Shaping a nanobody against a DUF402 domain

A glutamate sits on a loop of the DUF402 domain-containing protein from a Chloroflexota bacterium, next to a run of leucines and a pair of arginines. This mix of charge and grease is the target site for a nanobody, edited here one candidate at a time. Every structure and every gain or loss in binding is a computed prediction, not a measurement.

The target sequence is MSAPTGRLVEVKRKLDGTEQRFDLEPWLVTEELVVGRWLAGPDSAYGLAAGSYSWGVWRPRLPMGVYRLHAPDGELLLYRLDVIEDVEVRMGEVRYRDLLLDARFLPGPSPGDYTLRFEDEDEVEAAAAAGRLSPSQRWRIEWVRGVLAERPSEVRAWADRAIAEAVAAASA

The starting nanobody is EVQLVESGGGVVQPGGSLRLSCVASRIDLSILVIAWYRQTPGNQRDWLATITRRGSTSYADSVKGRFTVSRDNAKNTVYLQMNSLRPEDTALYYCRDLAGNYWGQGTLVTVSS

Folding the sequences together gives this model.
């Protein structure tokens, strides 16, 4: 299966007004679903072997971006989820605002076993205390936290189906 | 909070060997992907080696063939075996899980005559 040609840029807008940009392979890009794939290079600063890759999945109405990270041999390493808002799909871009909270599902020794871990909770508390999060942004963060705690397998399954859809579409 | 504690550093002559340990507390190490790094004063941390949950390993070119990463999940520990040590391997060594944002104190390795 060959990767699709073309370009996709993920644009992460931060609360402080700065932006991060990531180059992705565009596996599926529609008004309702974006699936891209990031590839680790030879000098990755993330502690990943060259050829490691991460699927990224976005829908305009979902309050999270979901990533599924793999070793070069395809071994699942983790899922990562960012709480986000204002998802926009433009020509060659998926853009969103990052709302600080990120979550990880760490695969356990048995199939279907995962540990949920939240990162950056102190950062969320600090931003709220500093008035940098609106009431609606705080509500969105807490809602996603609840969904991840109560329905974790559904979130992973949704991401898996989106990735499978993208792979199938690229093969057609 | 996940805490990883490095140990096993010390002073060794060129050509010698050391074995570093990375011990997890408050979490089962078997679900973590662990990477080793080192840092010299004034420089960024350099990645050295990674071991995945299933035991797949990868290495930076500078240490390939000399360093070996392994895990013993029964002891909740990841090891870095360092052989054929050189003066340029002198550094503060760290382990870190892939999913975490935490750096420990590190363990100092000094390679000198």

Numbering runs sequentially along each chain, with no antibody scheme. At the outset, the binder's CDR2 loop meets the target's G47, D73 and E75, while CDR3 reaches the leucines, R104 and R117. Each candidate is made from, and compared with, the best design so far, called the template.

The first candidate, A99G+G100P, changes the binder's CDR3. A99 rests against the target's R104 and hydrogen-bonds through its backbone to R104 and R117, while G100 only grazes that area. The pair scores below the template, and the model cannot place it reliably. Glycine loosens a backbone and proline constrains it, so either might disturb those bonds.

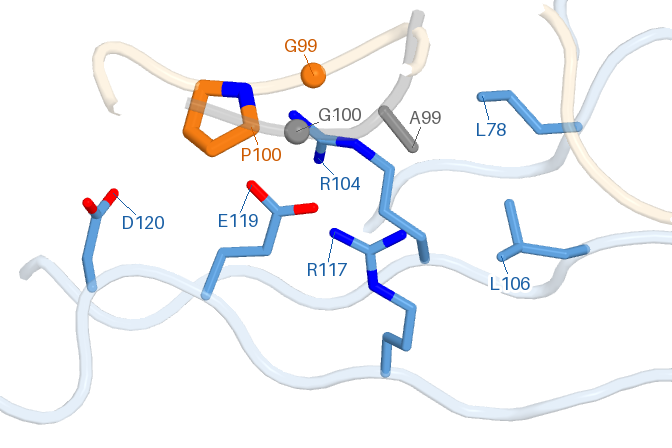
A99G+G100P near R104, R117 and E119, with old side chains in gray, new ones in orange and target residues in blue. The close-ups each come from a single predicted structure, whose polar contacts are dashed; the text counts only contacts that most of the models share.

A99I changes only the alanine beside the target's R104. It is predicted to destabilize the complex, with no dependable pose. Isoleucine branches right next to the backbone, which may be awkward where the backbone itself makes the bonds.

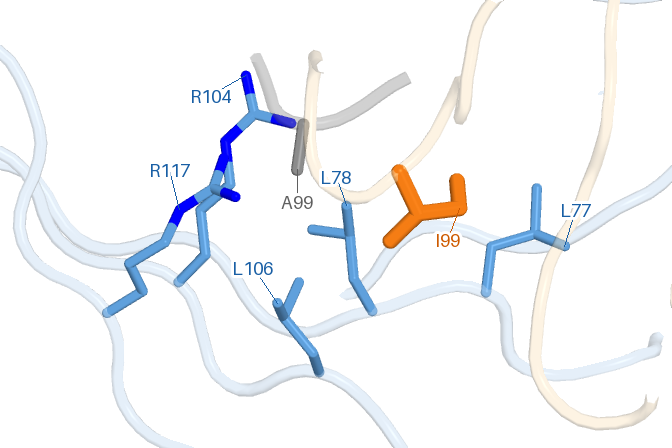
A99I with the target's L77, L78, R104 and R117.

D97S replaces a CDR3 aspartate that forms a salt bridge with the target's R117. The candidate ranks lower, and its placement is uncertain. Serine is shorter and neutral, so the lost charge pairing is the likely cost.

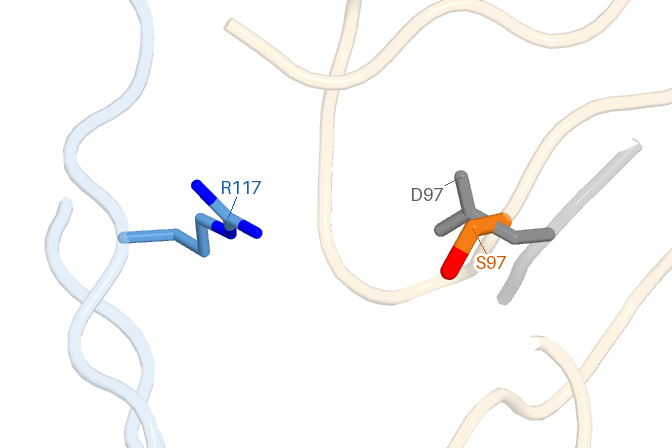
D97S with the target's R117.

In CDR2, T50L swaps out a threonine that hydrogen-bonds to the backbone of the target's G47. The modelled interface deteriorates, and no clear arrangement emerges. Leucine brings more bulk and no hydroxyl, probably a poor trade against exposed backbone.

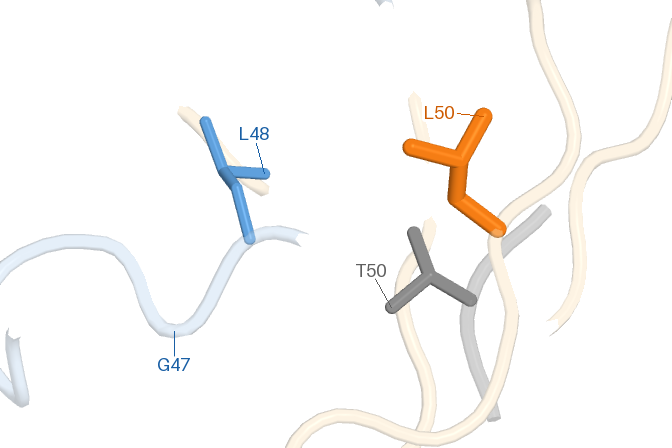
T50L with the target's G47 and L48.

T52K+A99L edits both loops. The binder's T52 hydrogen-bonds to the target's E75 and leans on E75 and L77, while A99 still lies by R104. This candidate scores below the template, without a trustworthy pose. Lysine complements glutamate in charge but may be too long here, although the two edits cannot be judged separately.

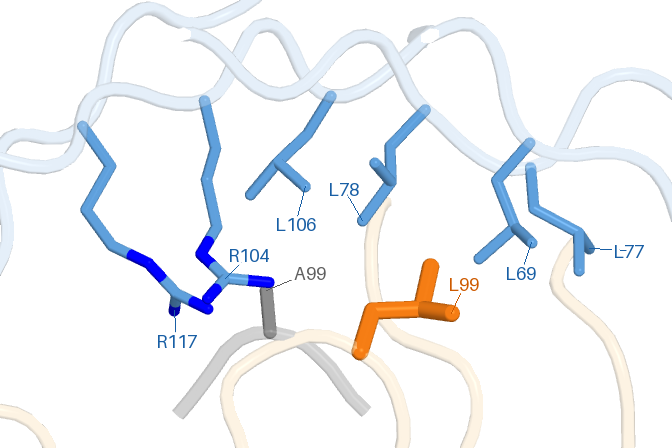
A99L with the target's L69, L77, L78 and R104.

I27D+A99F pairs a CDR1 edit, at an isoleucine that just brushes the target's R117, with another replacement of the alanine next to R104. It is predicted to stabilize the complex and becomes the template. D27 remains peripheral, but F99 settles against the target's L48, L69, L77 and L78 and keeps a backbone bond to R104. The binder's L98, which used to cover those leucines, now lies against G47 and L48, and its R53 gains a backbone bond to E75. A flat ring on a leucine patch is a plausible explanation, though neither edit is tried alone.

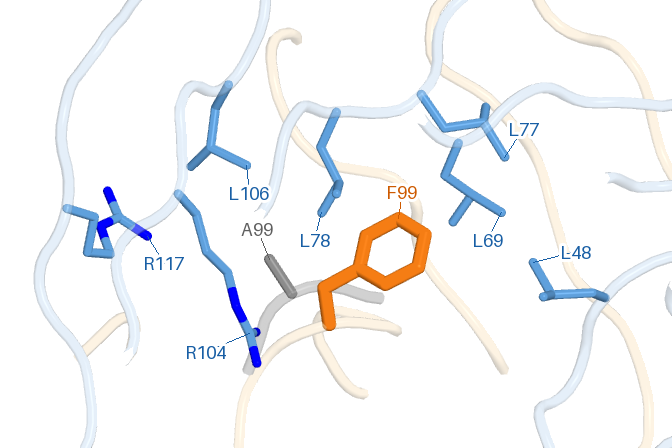
A99F with the target's L48, L69, L77, L78 and R104.

On this template, T52I replaces the CDR2 threonine bonded to the target's E75. The candidate ranks far lower and cannot be positioned with confidence. Isoleucine keeps threonine's branching but lacks its hydroxyl, which suggests that a small polar group matters beside the glutamate.

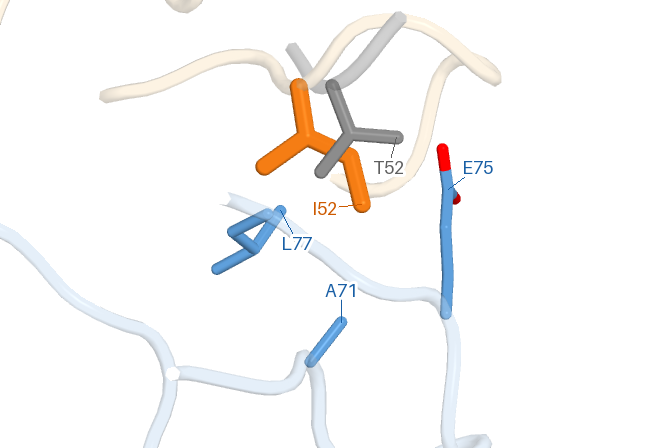
T52I with the target's A71, E75 and L77.

Next door, the binder's R53 bonds through its backbone to the target's E75, hydrogen-bonds to the backbone of L77 and lies along P107. With R53F, the modelled interface deteriorates sharply and the pose is unresolved. A ring could cover a proline, but it cannot supply arginine's side-chain hydrogen bonds.

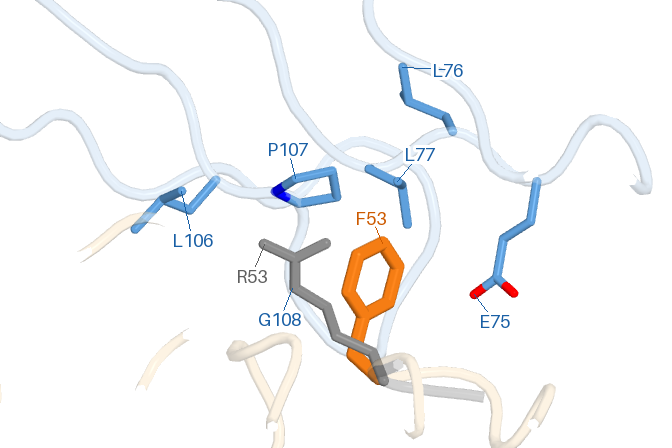
R53F with the target's E75, L76, L77 and P107.

S58D puts a charge on a CDR2 serine that sits against the target's A49. It scores far below the template, with no reliable placement. A carboxylate is costly to strip of water, and this stretch of target loop probably offers nothing to compensate.

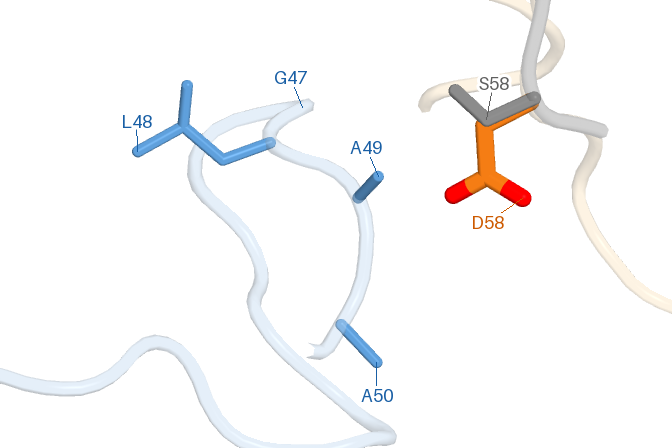
S58D with the target's G47, L48 and A49.

T50F+N101G alters the threonine bonded to the target's G47 and a CDR3 asparagine in light contact with E119. The pair is predicted to destabilize the complex severely, and the model finds no convincing fit. Like leucine before it, phenylalanine removes the hydroxyl at position 50, but the glycine may share the blame.

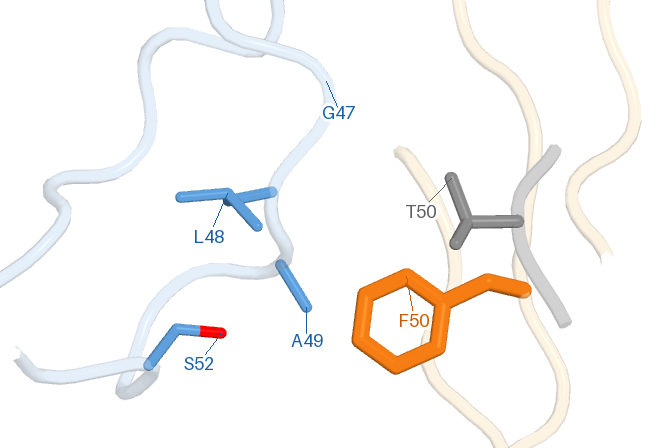
T50F with the target's G47, L48 and A49.

L98Y enlarges the CDR3 leucine lying against the target's G47 and L48. It ranks lower. The tyrosine keeps those contacts, adds one with Y46 and hydrogen-bonds to that residue's backbone, while the binder's T52 stops leaning on E75. These contacts do not readily explain the drop, a reminder that an extra hydrogen bond need not be a net gain.

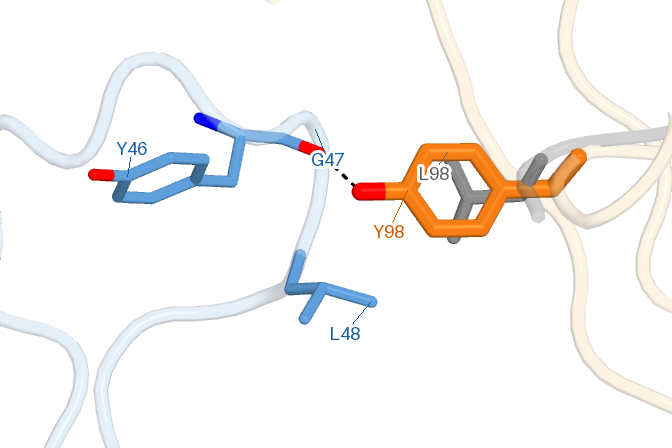
L98Y with the target's Y46, G47 and L48.

R53V puts a short, branched side chain in place of the arginine that reaches the target's L77 backbone and P107. The result scores far below the template and has no settled pose. Valine has neither the reach nor the hydrogen-bond donors, and probably both count.

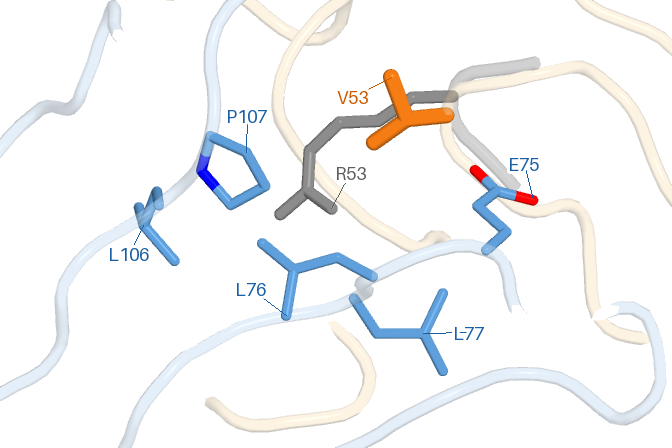
R53V with the target's E75, L77 and P107.

S56T adds a methyl group to a CDR2 serine that hydrogen-bonds to the target's D73. The modelled interface improves, and the edit joins the template. Yet T56 only skims D73 and E75, the hydrogen bond is gone, and the binder's T52 no longer leans on E75. The contacts leave this gain unexplained, though threonine might help steady the loop.

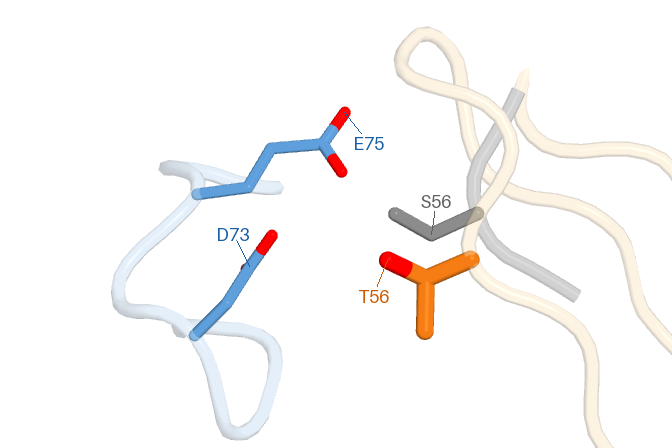
S56T with the target's D73 and E75.

G100D gives an acidic side chain to the CDR3 glycine at the fringe of the target's R104 and R117. The candidate ranks about level with the template, which stays as it is. D100 forms a salt bridge with R117, and the binder's F99 picks up L106. Lost hydration or backbone freedom may cancel the benefit.

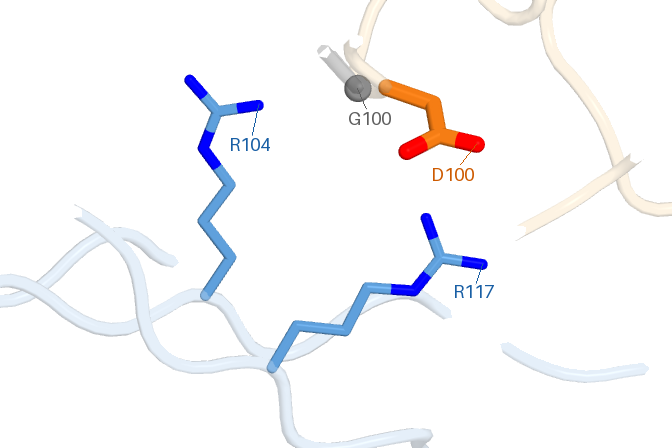
G100D with the target's R104 and R117.

F99M replaces the ring that covers the target's L69, L77 and L78, at a position whose backbone now bonds to R104 and R117. The predicted stability is essentially unchanged, so phenylalanine stays. Methionine reaches the same leucines and keeps the R104 bond, though not the one to R117. Elsewhere, the binder's Y102 meets R117 and its N101 loses a hydrogen bond to E119. Apparently the patch accepts a long, flexible hydrophobic chain as well as a ring.

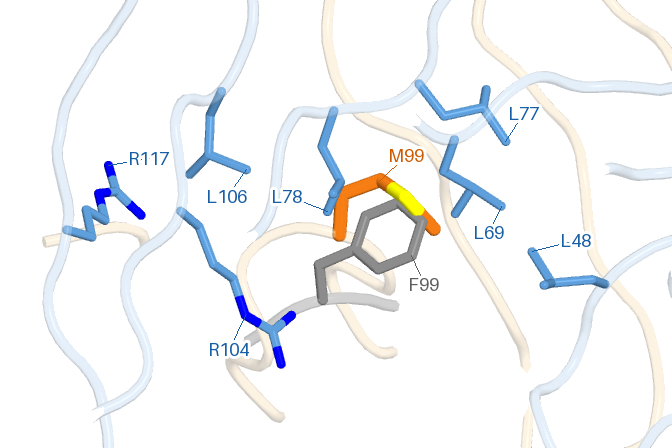
F99M with the target's L69, L77, L78, R104 and R117.

R53S makes the CDR2 arginine small and polar. In this template it bonds to the target's E75 and to the backbone of L76 and L77, and lies along P107. The candidate ranks far lower. Serine retains only a faint contact with E75, the binder's R54 loses its backbone bond there, and its I31 shifts from G108 and P109 to T115. A new salt bridge from the binder's D27 to R117 and renewed contact between T52 and E75 do not make up the difference. Polarity without arginine's length seems insufficient.

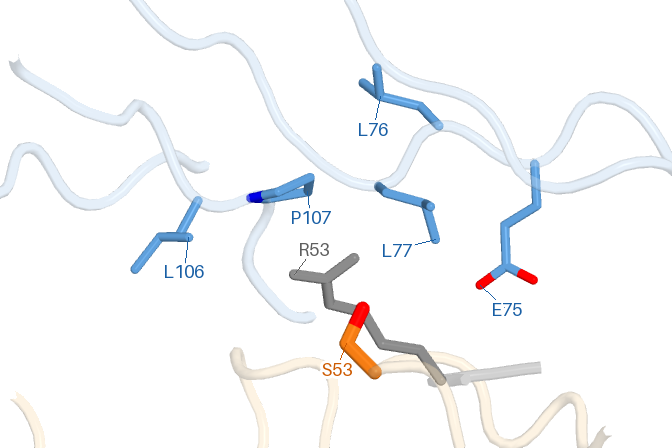
R53S with the target's E75, L76, L77 and P107.

T52N+R54Y changes both neighbors of that arginine. The binder's T52 hydrogen-bonds to the target's E75 and touches L77, while its R54 lies against E75 and bonds to it through the backbone. The modelled interface deteriorates badly, leaving the pose in doubt. Asparagine may hold its polar group in the wrong place, or the lost positive charge may matter near the glutamate.

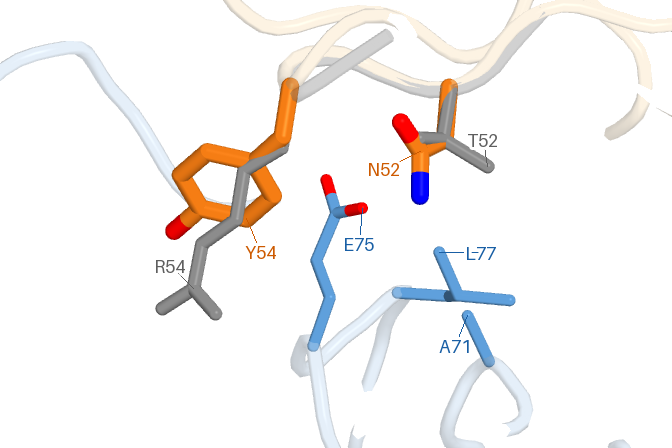
T52N+R54Y laid onto the earlier design's pose, with the target's A71, E75 and L77.

L98F puts a ring on the CDR3 leucine, which by now rests only on the target's G47. It scores above the template and replaces it. F98 covers G47 and L48, the binder's S58 gains a hydrogen bond to the G47 backbone, and F99 extends to L106. A flat ring probably suits the surface that a glycine leaves open. Tyrosine's poorer showing hints that a hydroxyl is unwelcome here, although it was tried before S56T.

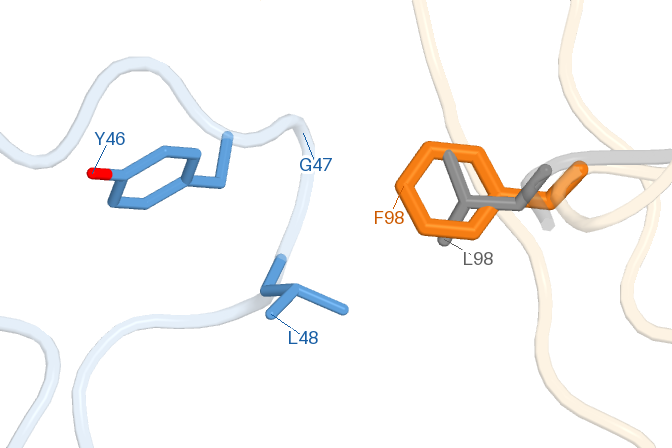
L98F with the target's Y46, G47 and L48.

The best design overall is I27D+S56T+L98F+A99F. It ranks far higher than the start, and its predicted interface carries moderate confidence.

Its sequence is EVQLVESGGGVVQPGGSLRLSCVASRDDLSILVIAWYRQTPGNQRDWLATITRRGTTSYADSVKGRFTVSRDNAKNTVYLQMNSLRPEDTALYYCRDFFGNYWGQGTLVTVSS

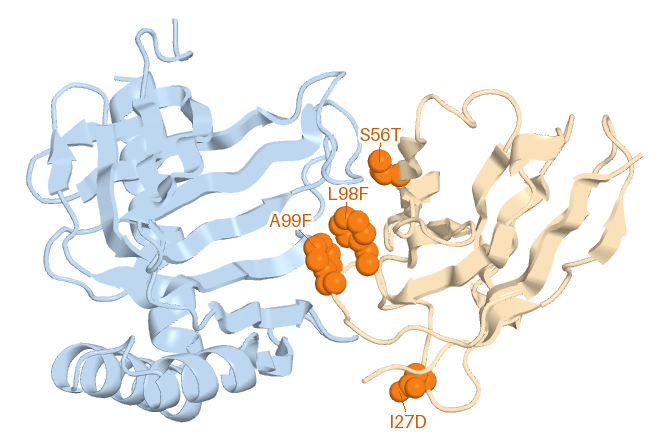
The whole final complex, with the target in pale blue, the binder in pale orange and side chains that differ from the start as orange spheres.

Against this target, the predictions favor hydrophobic side chains in CDR3 and a polar CDR2. Binder position 99 wants phenylalanine or methionine over the target's L69, L77 and L78, with its backbone free to bond to R104. Position 98 does best with phenylalanine against G47 and L48. In CDR2, the predictions favor keeping T50 for the G47 backbone, T52 for E75 and, most clearly, R53 for the L76 and L77 backbone and P107. Threonine is preferred at 56, for reasons that remain unclear.

The edits to avoid, by the same predictions, are hydrophobic replacements at 50 and 52, shorter or aromatic ones at 53, aspartate at 58 and tyrosine at 98. On the starting design, isoleucine at 99 and serine at 97 also score poorly. An added salt bridge to the target's R117 brings no evident gain, so the modelled interface appears to rest more on covering the leucines and preserving the hydrogen bonds around E75.